The target is a phosphohistidine phosphatase from Bacteroidota.

Target sequence: MKRIIFMRHGKAEAHNTGLPDYERSLTAKGKSLSHLMAGKLKEKINNPGLLISSPAFRALETALIFALEYDIKPESILLRSDLYFRFNEKTMLQILKSDAMHTDSVVFFGHDPSFTNLANYLSREIVGDVPKSGIVCLSFDIKQWDEAVKGSGIPELIFVP

Starting binder sequence: MEEFMKRYKKRLSRFLERLKEEYGLSDSEPEHLYEAMVEVYKEAYDYLKENDPEKYKEFFKPR

The two are predicted to dock like this:
Amino acid sequence: MKRIIFMRHGKAEAHNTGLPDYERSLTAKGKSLSHLMAGKLKEKINNPGLLISSPAFRALETALIFALEYDIKPESILLRSDLYFRFNEKTMLQILKSDAMHTDSVVFFGHDPSFTNLANYLSREIVGDVPKSGIVCLSFDIKQWDEAVKGSGIPELIFVP
Amino acid sequence: MEEFMKRYKKRLSRFLERLKEEYGLSDSEPEHLYEAMVEVYKEAYDYLKENDPEKYKEFFKPR
Repeated sequence: MKRIIFMRHGKAEAHNTGLPDYERSLTAKGKSLSHLMAGKLKEKINNPGLLISSPAFRALETALIFALEYDIKPESILLRSDLYFRFNEKTMLQILKSDAMHTDSVVFFGHDPSFTNLANYLSREIVGDVPKSGIVCLSFDIKQWDEAVKGSGIPELIFVP
Repeated sequence: MEEFMKRYKKRLSRFLERLKEEYGLSDSEPEHLYEAMVEVYKEAYDYLKENDPEKYKEFFKPR
């Protein structure tokens, strides 16, 4: 059994802060909801697996909050720029087959619309939008990551803040 | 590019120092993250500037 978990970054500062989009940080609300949602997942899933994050500041901080809730070392968070600007079923599969080759569970930290698109693409039923700080956990009765195709995932858990 | 990277690195250092203080990280954790973040930032910047100027503007340029 394999698992893909999508956690969309928490609420971030508005674009009009004079910073590039890449460097927008989480708001206090974004931090608190990310703690809450990671804690809710922890109550259900003991080992979330490999943490893979977009390098955008808001996504990395969300991943850090998640890691701390699980007592996972921040150093283990893997960064992939693909999650920031070209995350789709093809690039996701490439990451799964390489970075996650020896793991059975992955948490992605990233952005819409790709997260909403991928969660609904993979799920055997429509799961809706993935909101900021939201978590969608899909489980797969598969042996190899390349068997994670359209409609092959079961929406095991959905947390919306 | 070089001056752009200098400003990014300065902001990244401030960001990581805040994370260290706010979340109680060890001294080595910000250094590891800094090196990884600089590397992937260069990859993203170069890729988008060459291949998707609209996303480059959206993600890297301030408004």

All structures and binding outcomes here are predictions from a computed interface, and none has been measured.

We begin with two substitutions in the binder's second helix, Val40Glu and Ala44Met, and predicted affinity rises. Val40 rests against target Pro55 and Leu79. Glutamate keeps those contacts and adds a salt bridge to target Arg80 and hydrogen bonds to Ser81. Methionine extends beyond alanine's contact with target Phe85 to reach Tyr22 and Tyr84, although the binder's C-terminal end loses some contacts. Either substitution could account for the gain, and both enter the parent sequence, the design on which the next step builds.

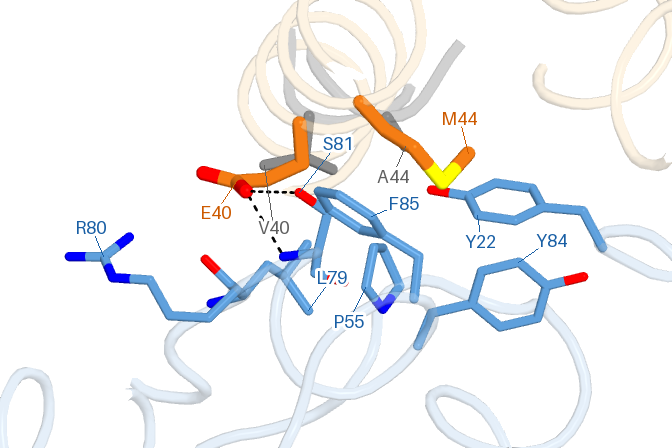
Val40Glu and Ala44Met near target Arg80, Ser81, Tyr84 and Phe85, with old side chains gray, new ones orange and target residues blue. Only one of the repeated predictions is pictured each time, with dashes for its possible hydrogen bonds; only those that persist from model to model count as bonds in the text.

The next step combines Glu29Gln, Leu33Phe, Tyr41Ile and Phe59Leu, and the design is predicted to bind better. Gln29 replaces a like-charge pairing with target Glu75 by a hydrogen bond. Where Leu33 only grazes the surface, phenylalanine settles against target Leu60, Pro74 and Ile77, probably filling that nonpolar patch more fully. Ile41 preserves the contact with target Tyr22, while Leu59 leaves target Phe85 for Tyr22 and stays beside Tyr84. Their individual shares are unresolved, and all four join the parent sequence.

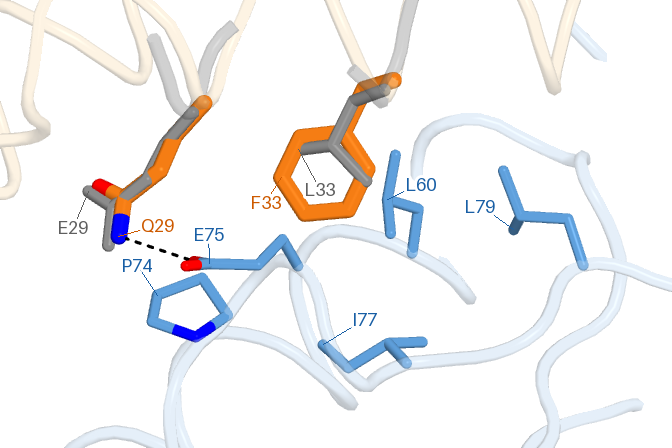
Leu33Phe and Glu29Gln beside target Leu60, Pro74, Glu75 and Ile77.

With Leu19Phe and Glu40Ala, predicted affinity falls. Alanine still touches target Pro55 but cannot make the salt bridge to Arg80 or the side-chain hydrogen bonds to Ser81. In the first helix, Phe19 meets target Glu61 and Leu64 as leucine does, yet binder Arg18 and Tyr23 lose their polar links to Glu61, perhaps because the ring crowds them. Both sites may contribute, and neither substitution is kept.

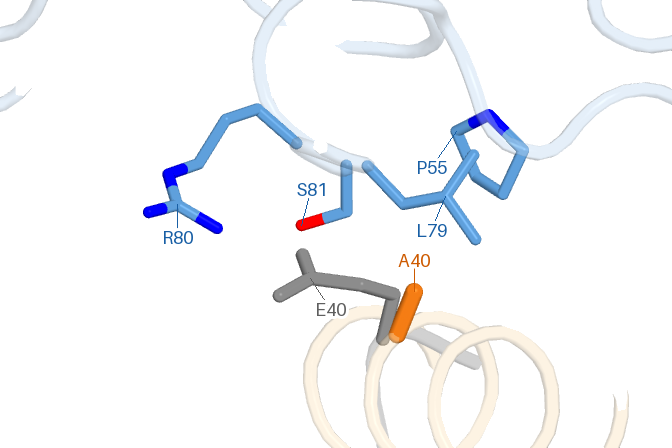
Glu40Ala facing target Pro55, Leu79, Arg80 and Ser81.

Now take Phe15Leu, Met37Lys, Glu43Tyr and Lys55Met, which together come out far behind in the prediction. Met37 sits among target Pro55, Phe57, Leu60 and Leu79. Lysine retains only Leu79 from that group and turns toward the target backbone at Glu75 and Ile77, suggesting that a charge is poorly suited to this greasy site. Leu15 also gives up phenylalanine's contact with target Phe57. Tyr43 gains a hydrogen bond to target Arg86 and Met55 meets target Phe85, but these evidently do not compensate. The parent sequence stays.

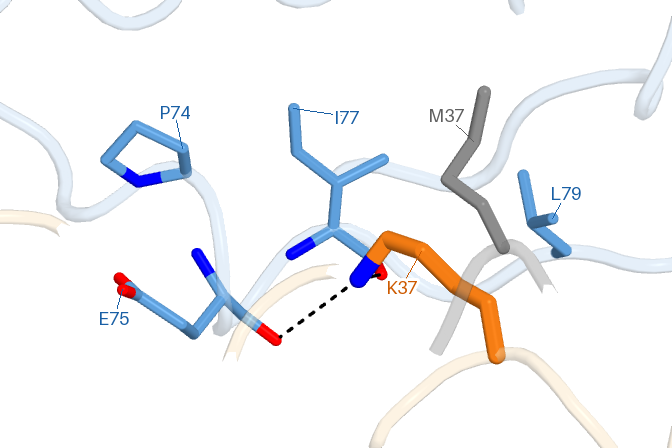
Met37Lys near target Glu75, Ile77 and Leu79, with the old binder laid onto the new pose.

A step with Leu25Met, Glu40Leu, Tyr47Asp and Leu59Trp is predicted to bind much worse. Leu40 occupies roughly glutamate's place, against target Pro55, Leu79 and Ser81, but makes none of its polar bonds. Met25 maintains the contact with target Leu64, Asp47 gains a salt bridge to target Arg86, and Trp59 trades target Tyr22 for Phe85. We discard the set. It hints that filling space at binder position 40 is insufficient, although the other substitutions may share the blame.

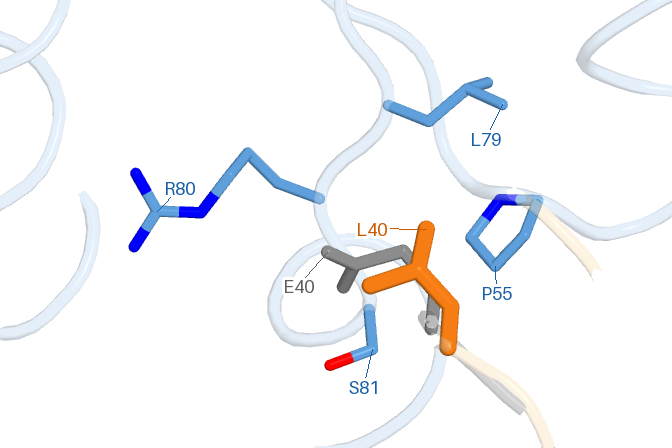
Glu40Leu against target Pro55, Leu79, Arg80 and Ser81.

When Phe4Trp, Tyr8Ala, Phe33Val and Ile41Gln are made together, predicted binding is greatly reduced. Trp4 loses phenylalanine's hold on target Tyr22, and Ala8 is too short to span target Tyr22, Glu23 and Phe57 as tyrosine does. Val33 largely vacates the patch formed by target Leu60, Pro74 and Ile77, while Gln41 still reaches target Tyr22. Losing aromatic contacts on two binder helices at once is a plausible cause, and nothing is carried forward.

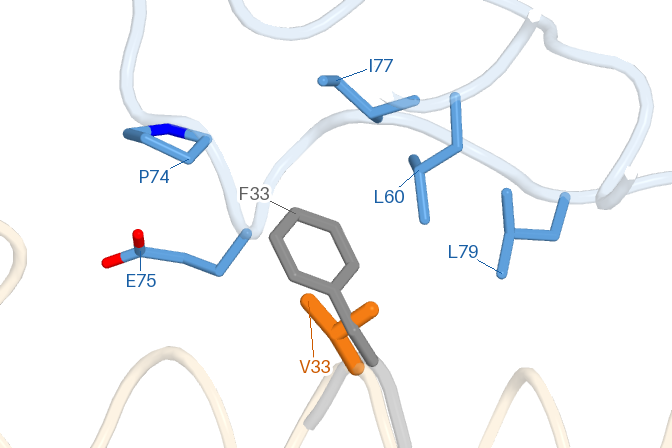
Phe33Val beside target Leu60, Pro74, Ile77 and Leu79.

Arg11Met with Leu48Ile leaves predicted binding essentially unchanged. Met11 still lies against target Glu23 but cannot form arginine's salt bridge. Binder Arg7, a helical turn away, takes over that pairing, which may cushion the loss. Ile48 touches target Phe85 just as leucine does. With no clear gain, we keep the parent sequence.

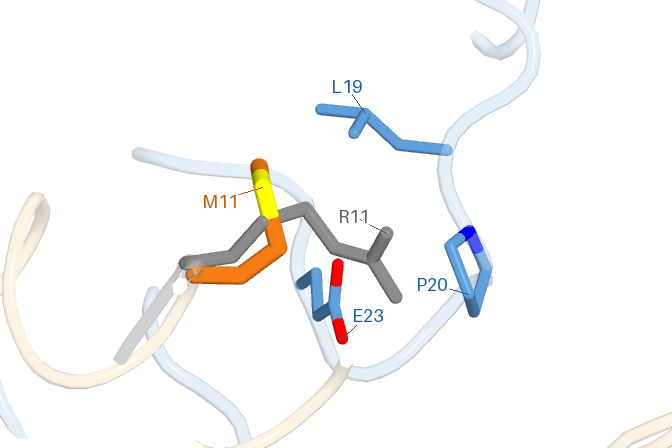
Arg11Met near target Leu19, Pro20 and Glu23.

Pairing Arg11Met with Gln29Phe comes out about level in the prediction. Binder Arg7 again supplies the salt bridge to target Glu23. Phe29 loses glutamine's side-chain hydrogen bond to target Glu75, but its ring lies against target Leu64 and Pro74, and both its backbone and binder Ser28 bond to Glu75. This looks like an even exchange, and it is not adopted.

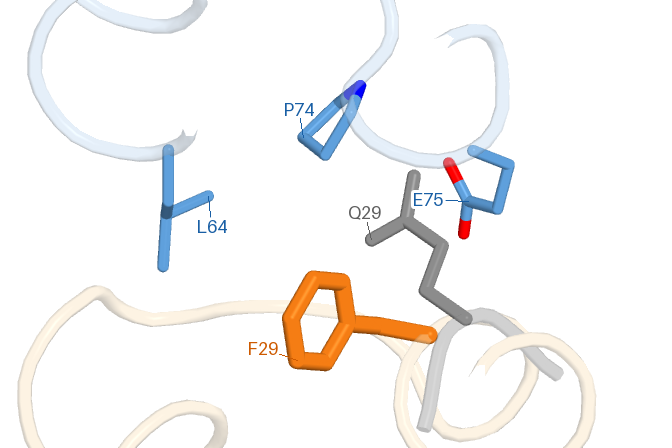
Gln29Phe alongside target Leu64, Pro74 and Glu75.

The following step makes Arg11Ala and Met44Glu, and predicted affinity falls. Ala11 touches target Phe57 but loses the salt bridge to Glu23, this time with no replacement from binder Arg7. Met44 lies against the rings of target Tyr84 and Phe85. Glutamate keeps the former, bonds to the backbone of the latter and pairs with target Arg86, while binder Glu40 loses its bridge to target Arg80. The new polar bonds seem not to repay these losses, so the parent sequence stands.

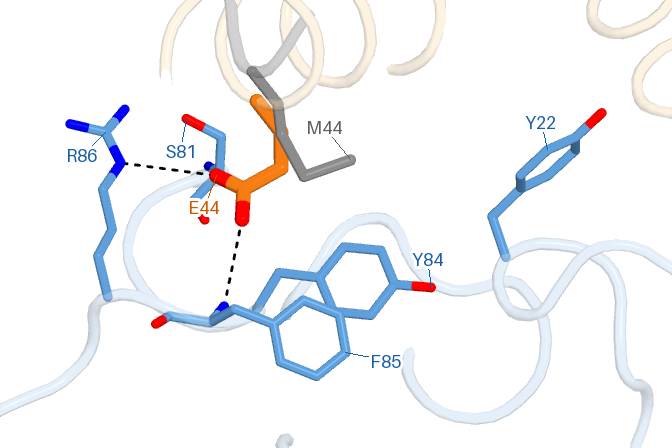
Met44Glu among target Tyr22, Ser81, Tyr84, Phe85 and Arg86.

After Gln29Glu and Leu48Val, predicted affinity holds roughly steady. Restoring glutamate removes the hydrogen bond to target Glu75, though the side chain still rests against that residue and Pro74. Valine remains in reach of target Phe85. Neither is kept, but the result suggests that Glu29Gln was not the main source of the gain in the second step.

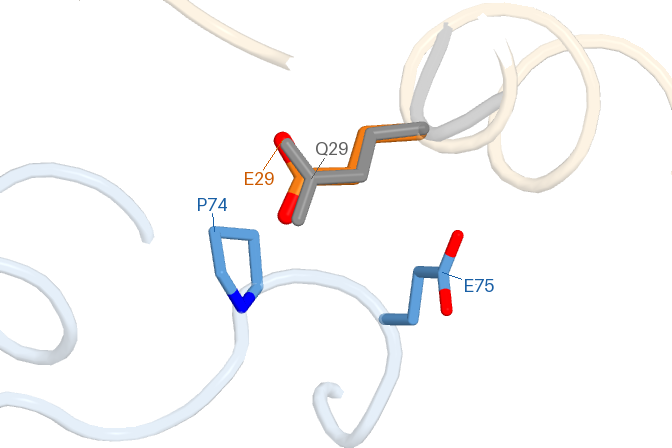
Gln29Glu next to target Pro74 and Glu75.

Glu22Gln, also combined with Leu48Val, is predicted to bind about as well as the parent sequence. Binder Glu22 forms a salt bridge with target Lys31 but sits near the like charge of target Glu61. Neutral glutamine hydrogen-bonds to Lys31 instead, so the lost attraction and the relieved repulsion may cancel. Val48 again maintains contact with target Phe85, and we move on without either substitution.

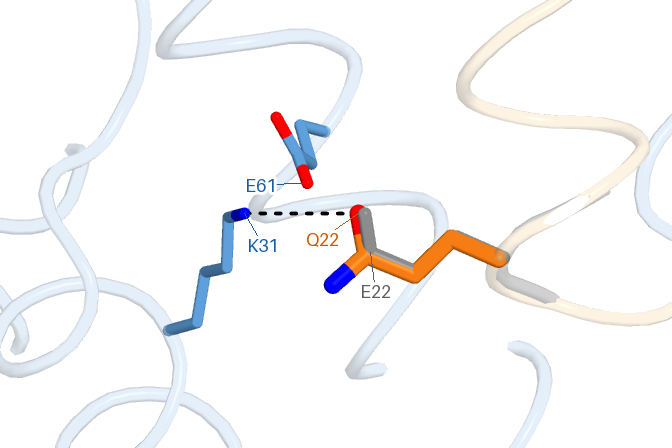
Glu22Gln near target Lys31 and Glu61.

Next come Tyr8Phe and Phe60Trp, and this design is predicted to bind worse. Without its hydroxyl, Phe8 retains target Tyr22 and Phe57 but loses Glu23. In the binder's third helix, Trp60 leaves target Tyr22 and only brushes Pro20, and neighboring binder Leu59 loses its backbone hydrogen bond to Tyr22. The fit around this target tyrosine may depend on ring shape, though the two substitutions cannot be separated. Both are dropped.

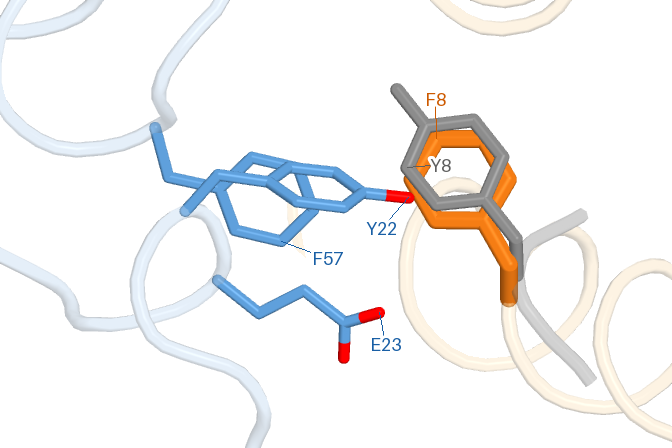
Tyr8Phe facing target Tyr22, Glu23 and Phe57.

With Leu19Lys, Leu25Pro, His32Asn and Phe33Leu, predicted affinity falls sharply. In the parent sequence, Leu19 and Leu25 cover target Leu64, His32 bonds to the backbone of target Glu75, and Phe33 sits against target Leu60, Pro74 and Ile77. The variant cannot be placed reliably on the target, so there are no new contacts to explain the result. A charge at a nonpolar contact or a proline constraining the loop could be harmful, but that is conjecture. The set is rejected.

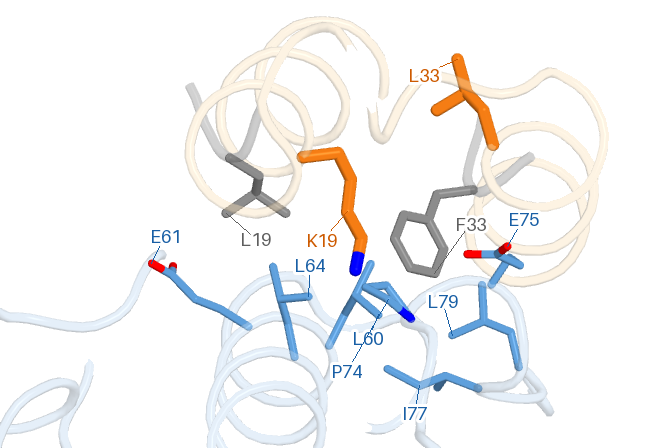
Phe33Leu and Leu19Lys near target Leu60, Glu61, Leu64 and Pro74, with the variant laid onto the earlier design's pose.

Arg18Lys and Tyr47His make little difference to predicted binding. Lys18 has no lasting contact with the target, giving up both arginine's salt bridge to target Glu61 and its unfavorable closeness to target Lys31. His47 stays on target Phe85 but no longer reaches Arg86. As at binder position 22, opposing charge effects may balance, and the parent sequence is retained.

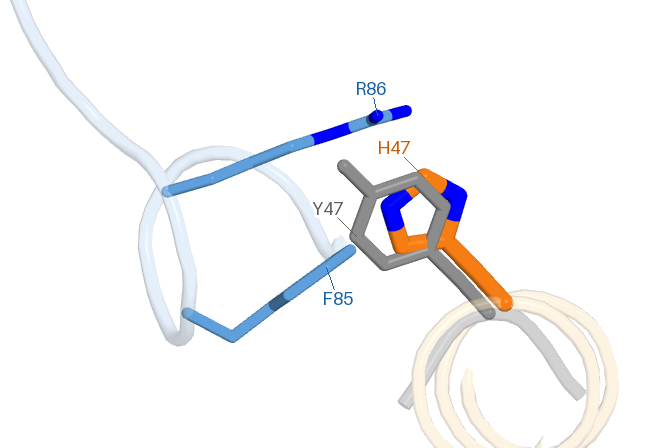
Tyr47His beside target Phe85 and Arg86.

For Phe15Tyr with Glu43Asp, the prediction is close to a tie. Tyr15 keeps its ring on target Phe57 and adds hydrogen bonds to that residue's backbone and to target Glu61, while binder Tyr8 loses its Phe57 contact. Asp43 gives up only a glancing approach to target Ser81 and Arg86. The added bonds may merely repay the cost of taking a hydroxyl out of water. Neither substitution goes forward.

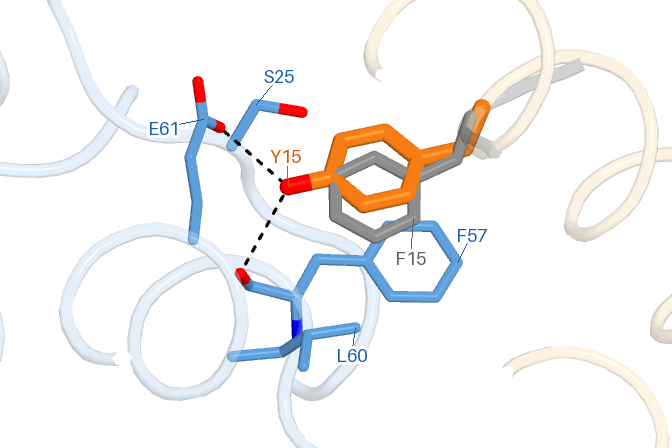
Phe15Tyr among target Ser25, Phe57, Leu60 and Glu61.

The step carrying Gln29Leu and Ile41Val comes out behind in the prediction. Leu29 keeps target Pro74 but loses Glu75. Valine, one carbon smaller than isoleucine, no longer reaches target Tyr22. Binder Leu59 also loses its hydrogen bond to that tyrosine, and binder Glu40 its salt bridge to target Arg80. Position 29 has tolerated other residues, which casts suspicion on Val41, although those residues all kept some link to Glu75. We stay with the parent sequence.

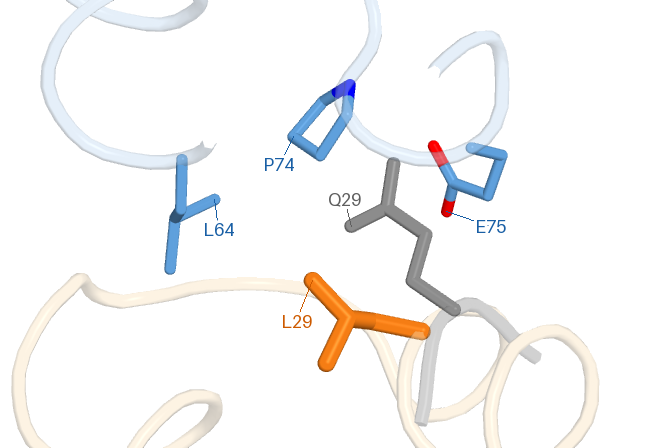
Gln29Leu near target Leu64, Pro74 and Glu75.

Combining Leu19Phe with Phe33Leu reduces predicted binding. Leu33 only skims the patch where phenylalanine meets target Leu60, Pro74 and Ile77. Phe19 preserves its contacts with target Glu61 and Leu64, but binder Arg18 and Tyr23 again lose their polar bonds to Glu61. Seeing that disruption in both Phe19 variants points to the larger ring as its cause, though the drop in predicted affinity could come from either site. Both substitutions are set aside.

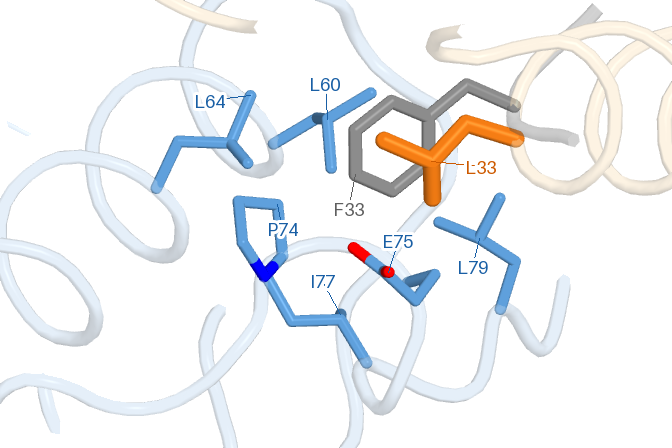
Phe33Leu beside target Leu60, Leu64, Pro74 and Ile77.

The best design overall is therefore the parent sequence from the second step, carrying Glu29Gln, Leu33Phe, Val40Glu, Tyr41Ile, Ala44Met and Phe59Leu. It is predicted to bind far better than the starting binder, and its interface is modelled with confidence.

Final binder sequence: MEEFMKRYKKRLSRFLERLKEEYGLSDSQPEHFYEAMVEEIKEMYDYLKENDPEKYKELFKPR

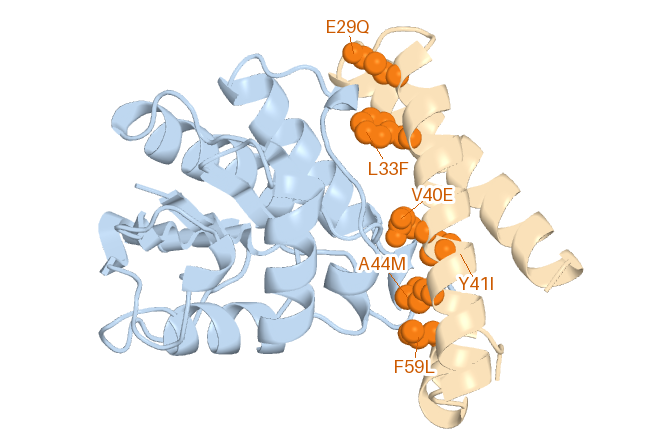
The whole final complex, with the target pale blue, the binder pale orange and side chains that differ from the start as orange spheres.

So what does this target want from a binder? Because the substitutions came in groups, each preference is an inference. Along the binder's second helix, the predictions favor an aromatic ring at 33 for target Leu60, Pro74 and Ile77, and a flexible nonpolar residue at 37 for target Pro55, Phe57 and Leu79. They favor glutamate at 40 for target Arg80 and Ser81, and methionine at 44 for target Tyr84 and Phe85. They also favor surrounding target Tyr22 with binder Phe4, Tyr8, Ile41, Leu59 and Phe60, keeping a ring at binder position 15 against target Phe57, and keeping binder Leu19 and Tyr23 beside target Glu61 and Leu64.

Binder positions 18, 22, 29, 43, 47 and 48 accept at least some alternatives with little predicted change, as does 11 when binder Arg7 takes over its salt bridge. The designs that fall behind in the prediction suggest what to avoid: putting a charge at 19, 37 or 44, shrinking 8, 33 or Ile41, removing the carboxylate at 40, and introducing bulkier rings at 4, 19, 59 or 60.